# Designing a small binder for a Pandoraea DUF3015 protein

An exposed β-sheet poses an awkward chemical problem. Its edges offer backbone hydrogen bonds only to a strand held in register, while its face mixes greasy, polar and charged side chains that each need a suitable partner. The target here, a DUF3015 domain-containing protein from Pandoraea, presented such a surface to a 94-residue minibinder.

Target sequence: MRKGLALFSALLCCSLRAQAGEFIVTSFGDTPTNAVGLVRDLVTDEFTAQFPAAKYEIVLEYHCMKMSGGEASCSAIAGVSPRLSGKGSLMPVSRFNAISSKSNGGAGVSTGEINALRENVIRDSVRELMSVRPADLRASLERVRK

Starting binder: AQYVNRGPFSIPVHLDGDTIIIEIFEPEELDDEEREELRRALRELLRREFRENGREDDEARIDRIMQQYDRNYEIFENGRDDGFPYDDEIARPR

Modelled complex:
């Protein structure tokens, strides 16, 4: 019976490696940013267990636009996709888009204010992604027809 | 919160203060007609959500949201051509 325990112990060790707790962020943006630094505190151990970095990545897209009247608008999309070697352009099947804008009554929006707005929509999009139970999200993605 | 459910996709929409959140589930590539139908449905959902929040006359803001949505789609269709280089980082939570 002790020999059977040793076999089960080896299987448990392999399972623990599969739950190493790493994630990948693949990002596209209008300006360089520290995407991992912005979202690391939002990503959960449960998410990394269901979407291991060996097989999945968080896809993040963000940009800001200046609008008429001095308003600025920023948008971010966060989703999870299977890792695609050499292809960073596929839209995630399940994704969250956070869009927000700022106006100073025609006085214009400073670069610092735009950067803060960009960071906020990045975090909001990832927070929304993390608000879905990872197991439920994984099941939803597995039901996707070919 | 407002949403449309059409075939294998749905688009819940809600406001969080000055931020609009759009959840998209799009399991299949859409042809041009389907994309336009989705865009039209999204615009109508935004109108409903704005109406529920006392902002029913804010078509200019809806137009800006649709511009952002269209820009996101363009970026993904063209990969990194319209943005800065792709960045791929491994990390751990906390």

The structures, and every verdict on whether an edit helped, hurt or left binding alone, came from computation rather than measurement.

In the starting model, the binder's second strand paired with target residues 93–99 and its third strand with target residues 23–27, while its third helix lay across the sheet. Each variant was built on the running best and compared with it.

## Q68P

Q68P caused a large predicted loss. In the binder's third helix, glutamine had hydrogen-bonded to target H63 and S73 and packed against M65, S75 and I99. Proline only rested against target H63 and S75. It lacks the polar amide and tends to distort helices, and either could explain the loss.

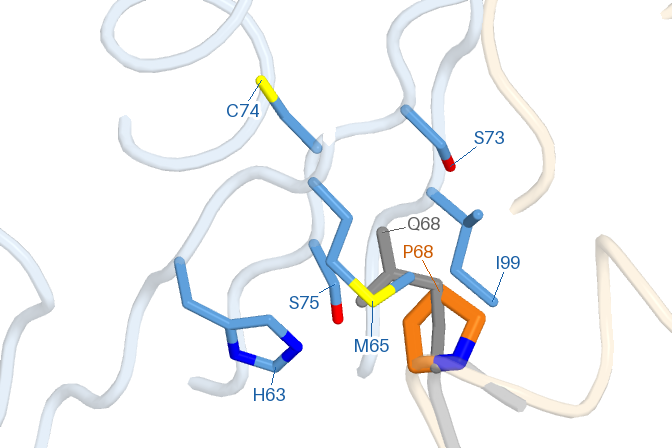
Q68P near target H63, M65, S73 and S75, with the old side chain gray, the new one orange and target residues blue. These views use one predicted model apiece and draw its polar contacts as dashes; the text counts only contacts that most of the models share.

## I20V/R71I/R92P

With I20V/R71I/R92P, the modelled interaction got stronger, and this variant became the running best. Binder V20 kept its backbone pairing with target I99 but stopped packing against it, while binder I22 began to. Helical I71 covered target H63 and M65, as arginine had. P92 gave up a salt bridge to target E22 but retained the backbone hydrogen bond to target R40. Proline may have stiffened that loop, though no edit can be credited individually.

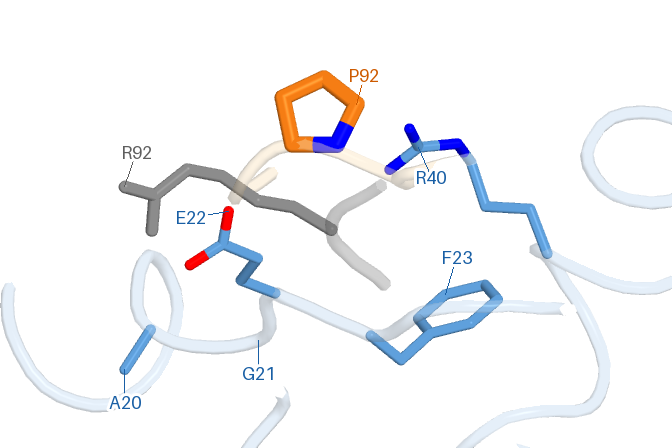
R92P beside target E22, F23 and R40.

## R64A

R64A ranked worse. The binder's helical arginine had lain against target M67 and formed a salt bridge with target E71, whereas alanine scarcely reached M67. The loss probably reflected some combination of reduced reach and missing charge.

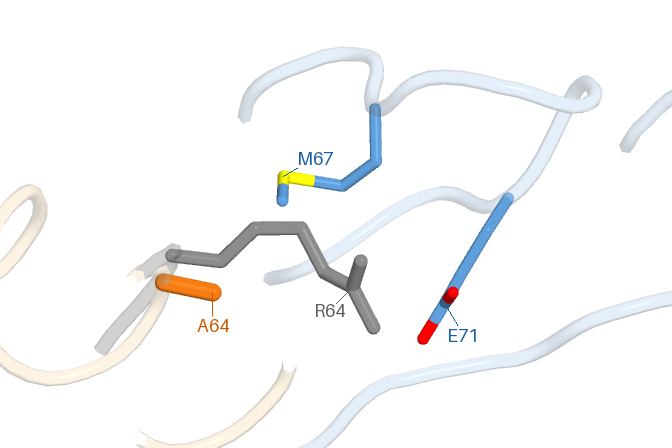
R64A with target M67 and E71.

## Q67E

Q67E weakened the modelled interaction. Glutamine and glutamate both packed on target M65 from the binder helix, so the local contacts did not explain the result. Elsewhere, binder Y73 lost a hydrogen bond to target R95, and packing changed in both directions.

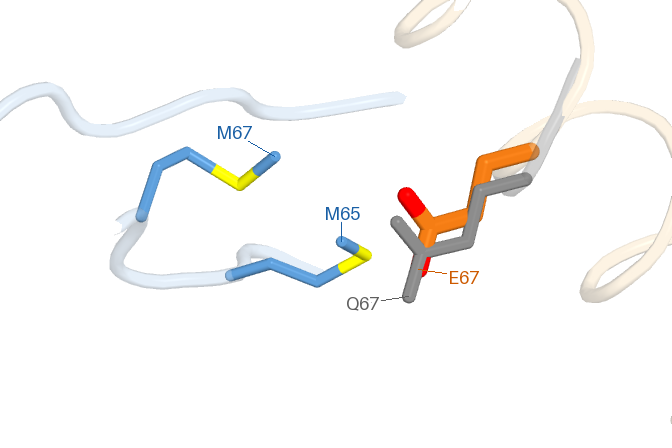
Q67E with target M65 and M67.

## F25W/E26D/E89Y

A large predicted loss followed F25W/E26D/E89Y. At the end of the binder's second strand, W25 kept phenylalanine's contacts and added target S140, and neighboring D26 preserved the salt bridge to target R95. The clearest disruption was in the third strand, where Y89 lost glutamate's backbone pairing with target V25 and only grazed V36. That made E89Y a suspect, without clearing the other edits.

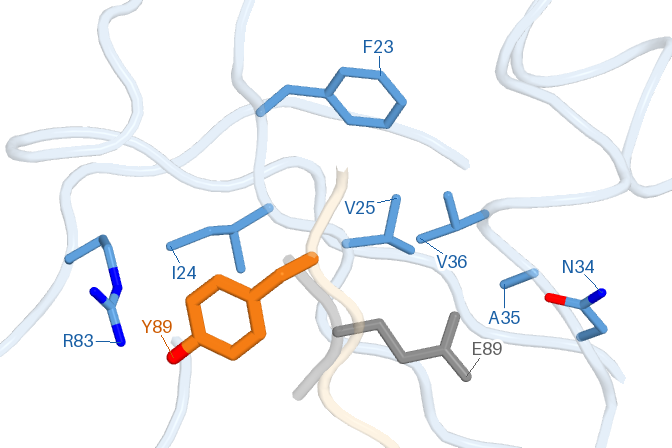
E89Y near target F23, I24, V25 and V36.

## I21F

I21F brought a predicted gain and was carried forward in the running best. From the binder's second strand, isoleucine had touched target A98 and E128. Phenylalanine kept those contacts and also reached target D124. The broader ring probably filled the space between the target's sheet and helix better, since even acidic residues offer carbon atoms to pack against.

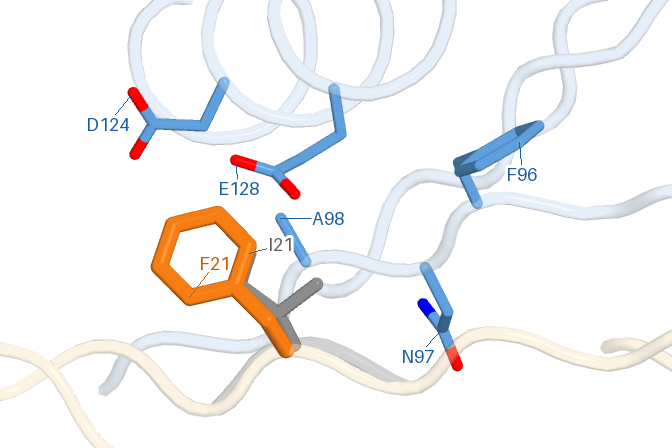
I21F among target A98, D124 and E128.

## E26I

E26I ranked far worse, and no reliable bound arrangement emerged. Just past the binder's second strand, glutamate had paired its backbone with target V93 and its carboxylate with target R95. Isoleucine cannot form that salt bridge, which may have helped anchor the strand's end.

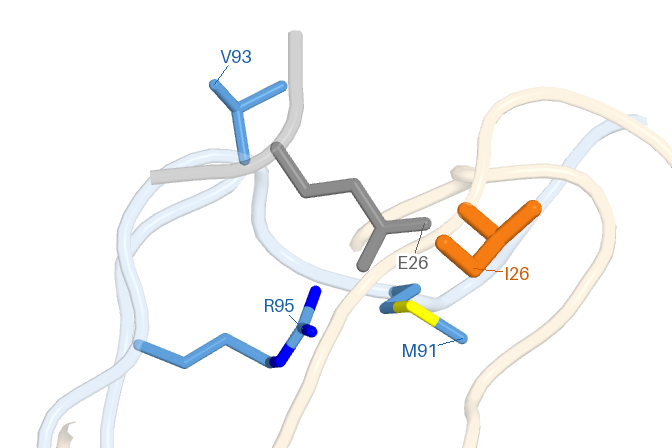
E26I, laid onto the earlier design's pose, near target M91, V93 and R95.

## I22N

With I22N, the modelled interaction became much weaker, and the binder could not be placed with confidence. Binder I22 had paired through its backbone with target N97 and packed against I99. Asparagine is polar and less inclined to form strands, so it may have undermined both roles.

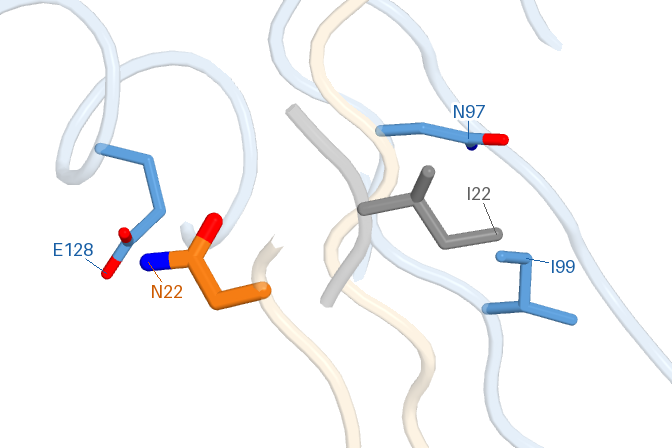
I22N, laid onto the earlier design's pose, near target N97 and I99.

## F25N

F25N produced a large predicted loss and left the complex uncertain. The binder's phenylalanine had packed against V93 on a target loop and V144 on a target helix. A small polar amide was probably a poor substitute between these nonpolar side chains.

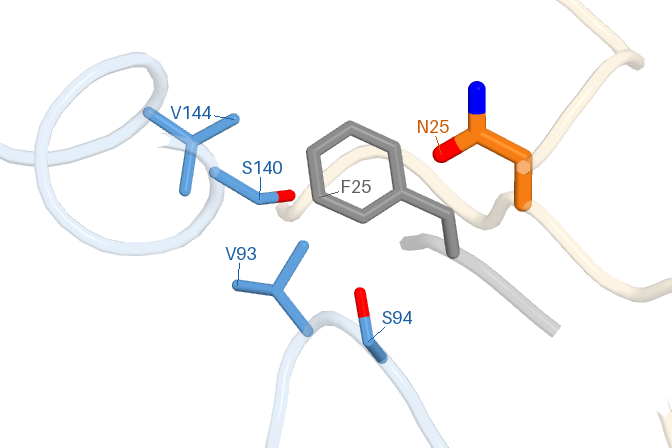
F25N near target V93, S94, S140 and V144.

## F21I/I75Q/R94D

F21I/I75Q/R94D ranked much worse. Restoring isoleucine at binder position 21 removed the contact with target D124, and helical Q75 lost isoleucine's packing on target F28. Terminal D94 removed a like-charge encounter with target R40 but hardly touched that residue. The whole binder also shifted. The earlier single edit suggested that losing F21 contributed, though its share was unknown.

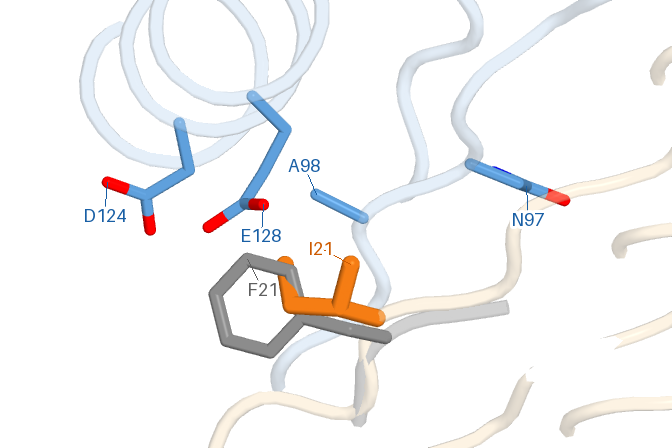
F21I with target A98, D124 and E128.

## R80Q

R80Q left the modelled interaction essentially unchanged and was not kept. In the binder helix, arginine had packed on target L90, while glutamine touched target S89 and hydrogen-bonded to its backbone. This position apparently did not need a positive charge. Binder R64 also lost its salt bridge to target E71, hinting that the earlier R64A loss involved more than charge.

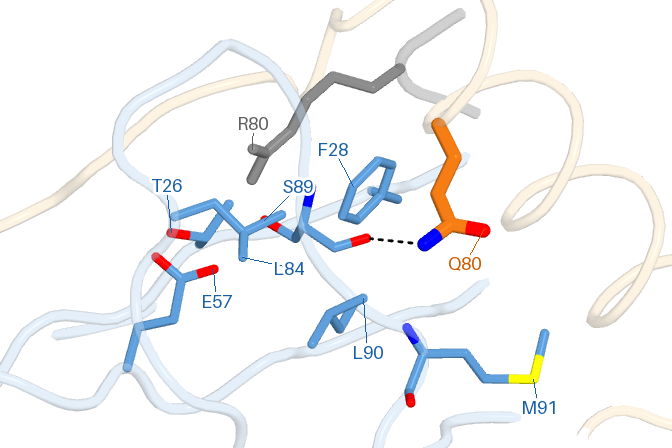
R80Q near target S89 and L90.

## N72T

N72T ranked about level, so the running best retained asparagine. That binder helix residue had hydrogen-bonded to target H63 and S75. Threonine bonded to target E61 instead and preserved the packing on E61 and I77. One small polar side chain seemingly could replace another by changing partners.

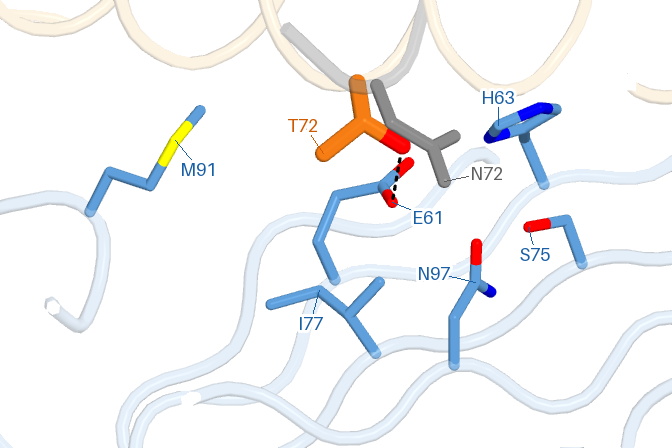
N72T among target E61, H63, S75 and I77.

## F25M/F76R/D88E

The modelled interaction weakened sharply with F25M/F76R/D88E. Binder F76 had reached from the helix into a largely nonpolar patch including target V59, I77, M91 and P92. Arginine kept only the M91 packing and put a positive charge near target R95, a plausible source of trouble. Binder M25 lost target V93 but touched S94 and S140. Binder E88 traded a hydrogen bond with target T26 for contacts with I24 and R83. The effects could not be separated.

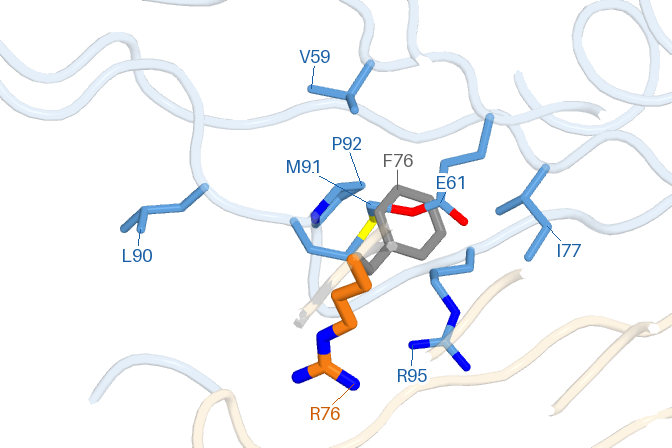
F76R among target V59, I77, M91, P92 and R95.

## E26K

E26K gave a large predicted loss. The binder's backbone still paired with target V93, but the salt bridge to target R95 became an encounter between positive charges. Packing along the binder's second strand also thinned. Together with E26I, this suggested that the negative charge itself mattered.

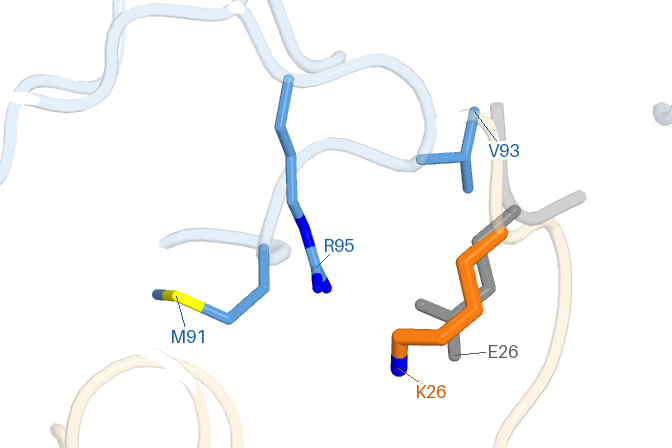
E26K near target V93 and R95.

## D18H/T19Y/E89F

D18H/T19Y/E89F ranked far lower, with no dependable model of the complex. Binder D18 and T19 had hydrogen-bonded to target S100 at the start of the second strand, and binder E89 had paired with target V25. Bulky rings may have disturbed either strand pairing, but no new contacts could be trusted to show which.

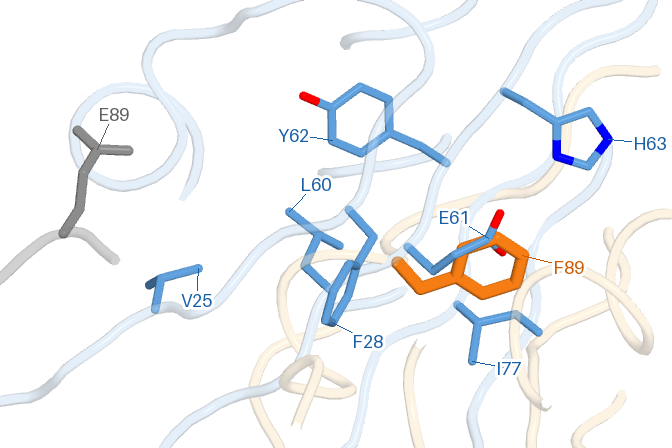
E89F, laid onto the earlier design's pose, with target V25, F28, E61 and H63.

## I75L/R80Y/E89Q

For I75L/R80Y/E89Q, the predicted loss was large. Binder I75 had packed on target F28 and E61. Leucine made no lasting target contact, and binder Y80 left target L90 to touch F28 and E61 instead. Binder Q89 retained the pairing with target V25 and added hydrogen bonds to nearby target backbone. Those extra bonds did not rescue the variant, and the responsible edit remained unclear.

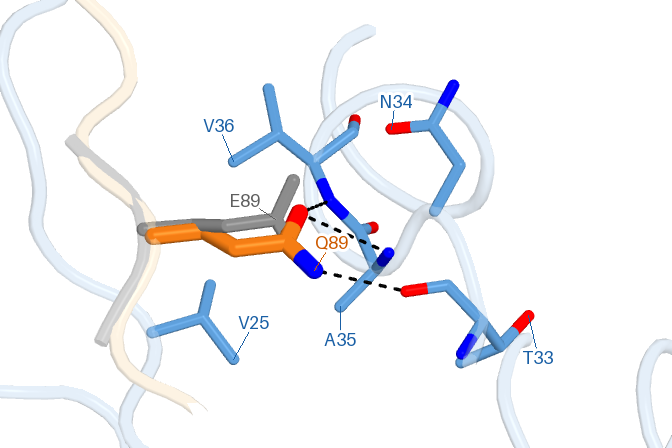
E89Q near target V25, T33, N34, A35 and V36.

## F25K

F25K made the modelled interaction far weaker and yielded no convincing binding position. It put a charged, flexible chain where the binder's ring had met target V93 and V144. As with asparagine, the likely cause was a mismatch with this nonpolar patch.

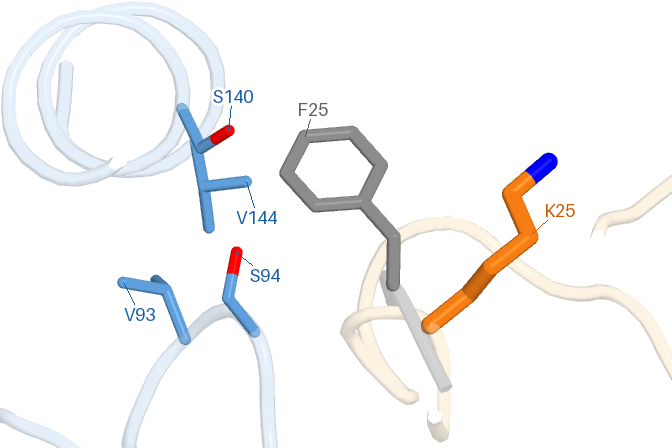
F25K near target V93, S94, S140 and V144.

## The resulting design

The overall best design carried I20V/I21F/R71I/R92P. It ranked better than the start, and its interface was predicted with confidence.

Final binder: AQYVNRGPFSIPVHLDGDTVFIEIFEPEELDDEEREELRRALRELLRREFRENGREDDEARIDRIMQQYDINYEIFENGRDDGFPYDDEIAPPR

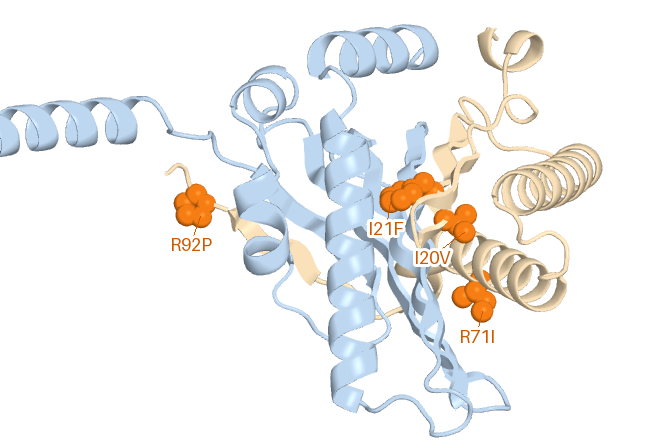
The final complex, with the target pale blue, the binder pale orange and side chains that differ from the start as orange spheres.

## What this target wants from a binder

The predictions favor a binder that pairs with both target strands and covers the sheet with a helix. Along the binder's second strand, they favor an aromatic ring at 21 against target A98, D124 and E128, a nonpolar strand-forming residue at 22 beside target I99, and phenylalanine at 25 against target V93 and V144. Position 26 appears to need an acid facing target R95.

On the binder helix, the predictions favor a long side chain such as arginine at 64, glutamine over glutamate at 67, and a hydrogen-bonding glutamine at 68. Positions 72 and 80 tolerated the polar replacements tested alone. Keeping binder I75, F76 and E89 looks prudent, although they were changed only alongside other edits.

The clearest things to avoid, by these predictions, are proline at binder position 68, small polar residues at 22 or 25, lysine at 25, and a nonpolar or positive side chain at 26.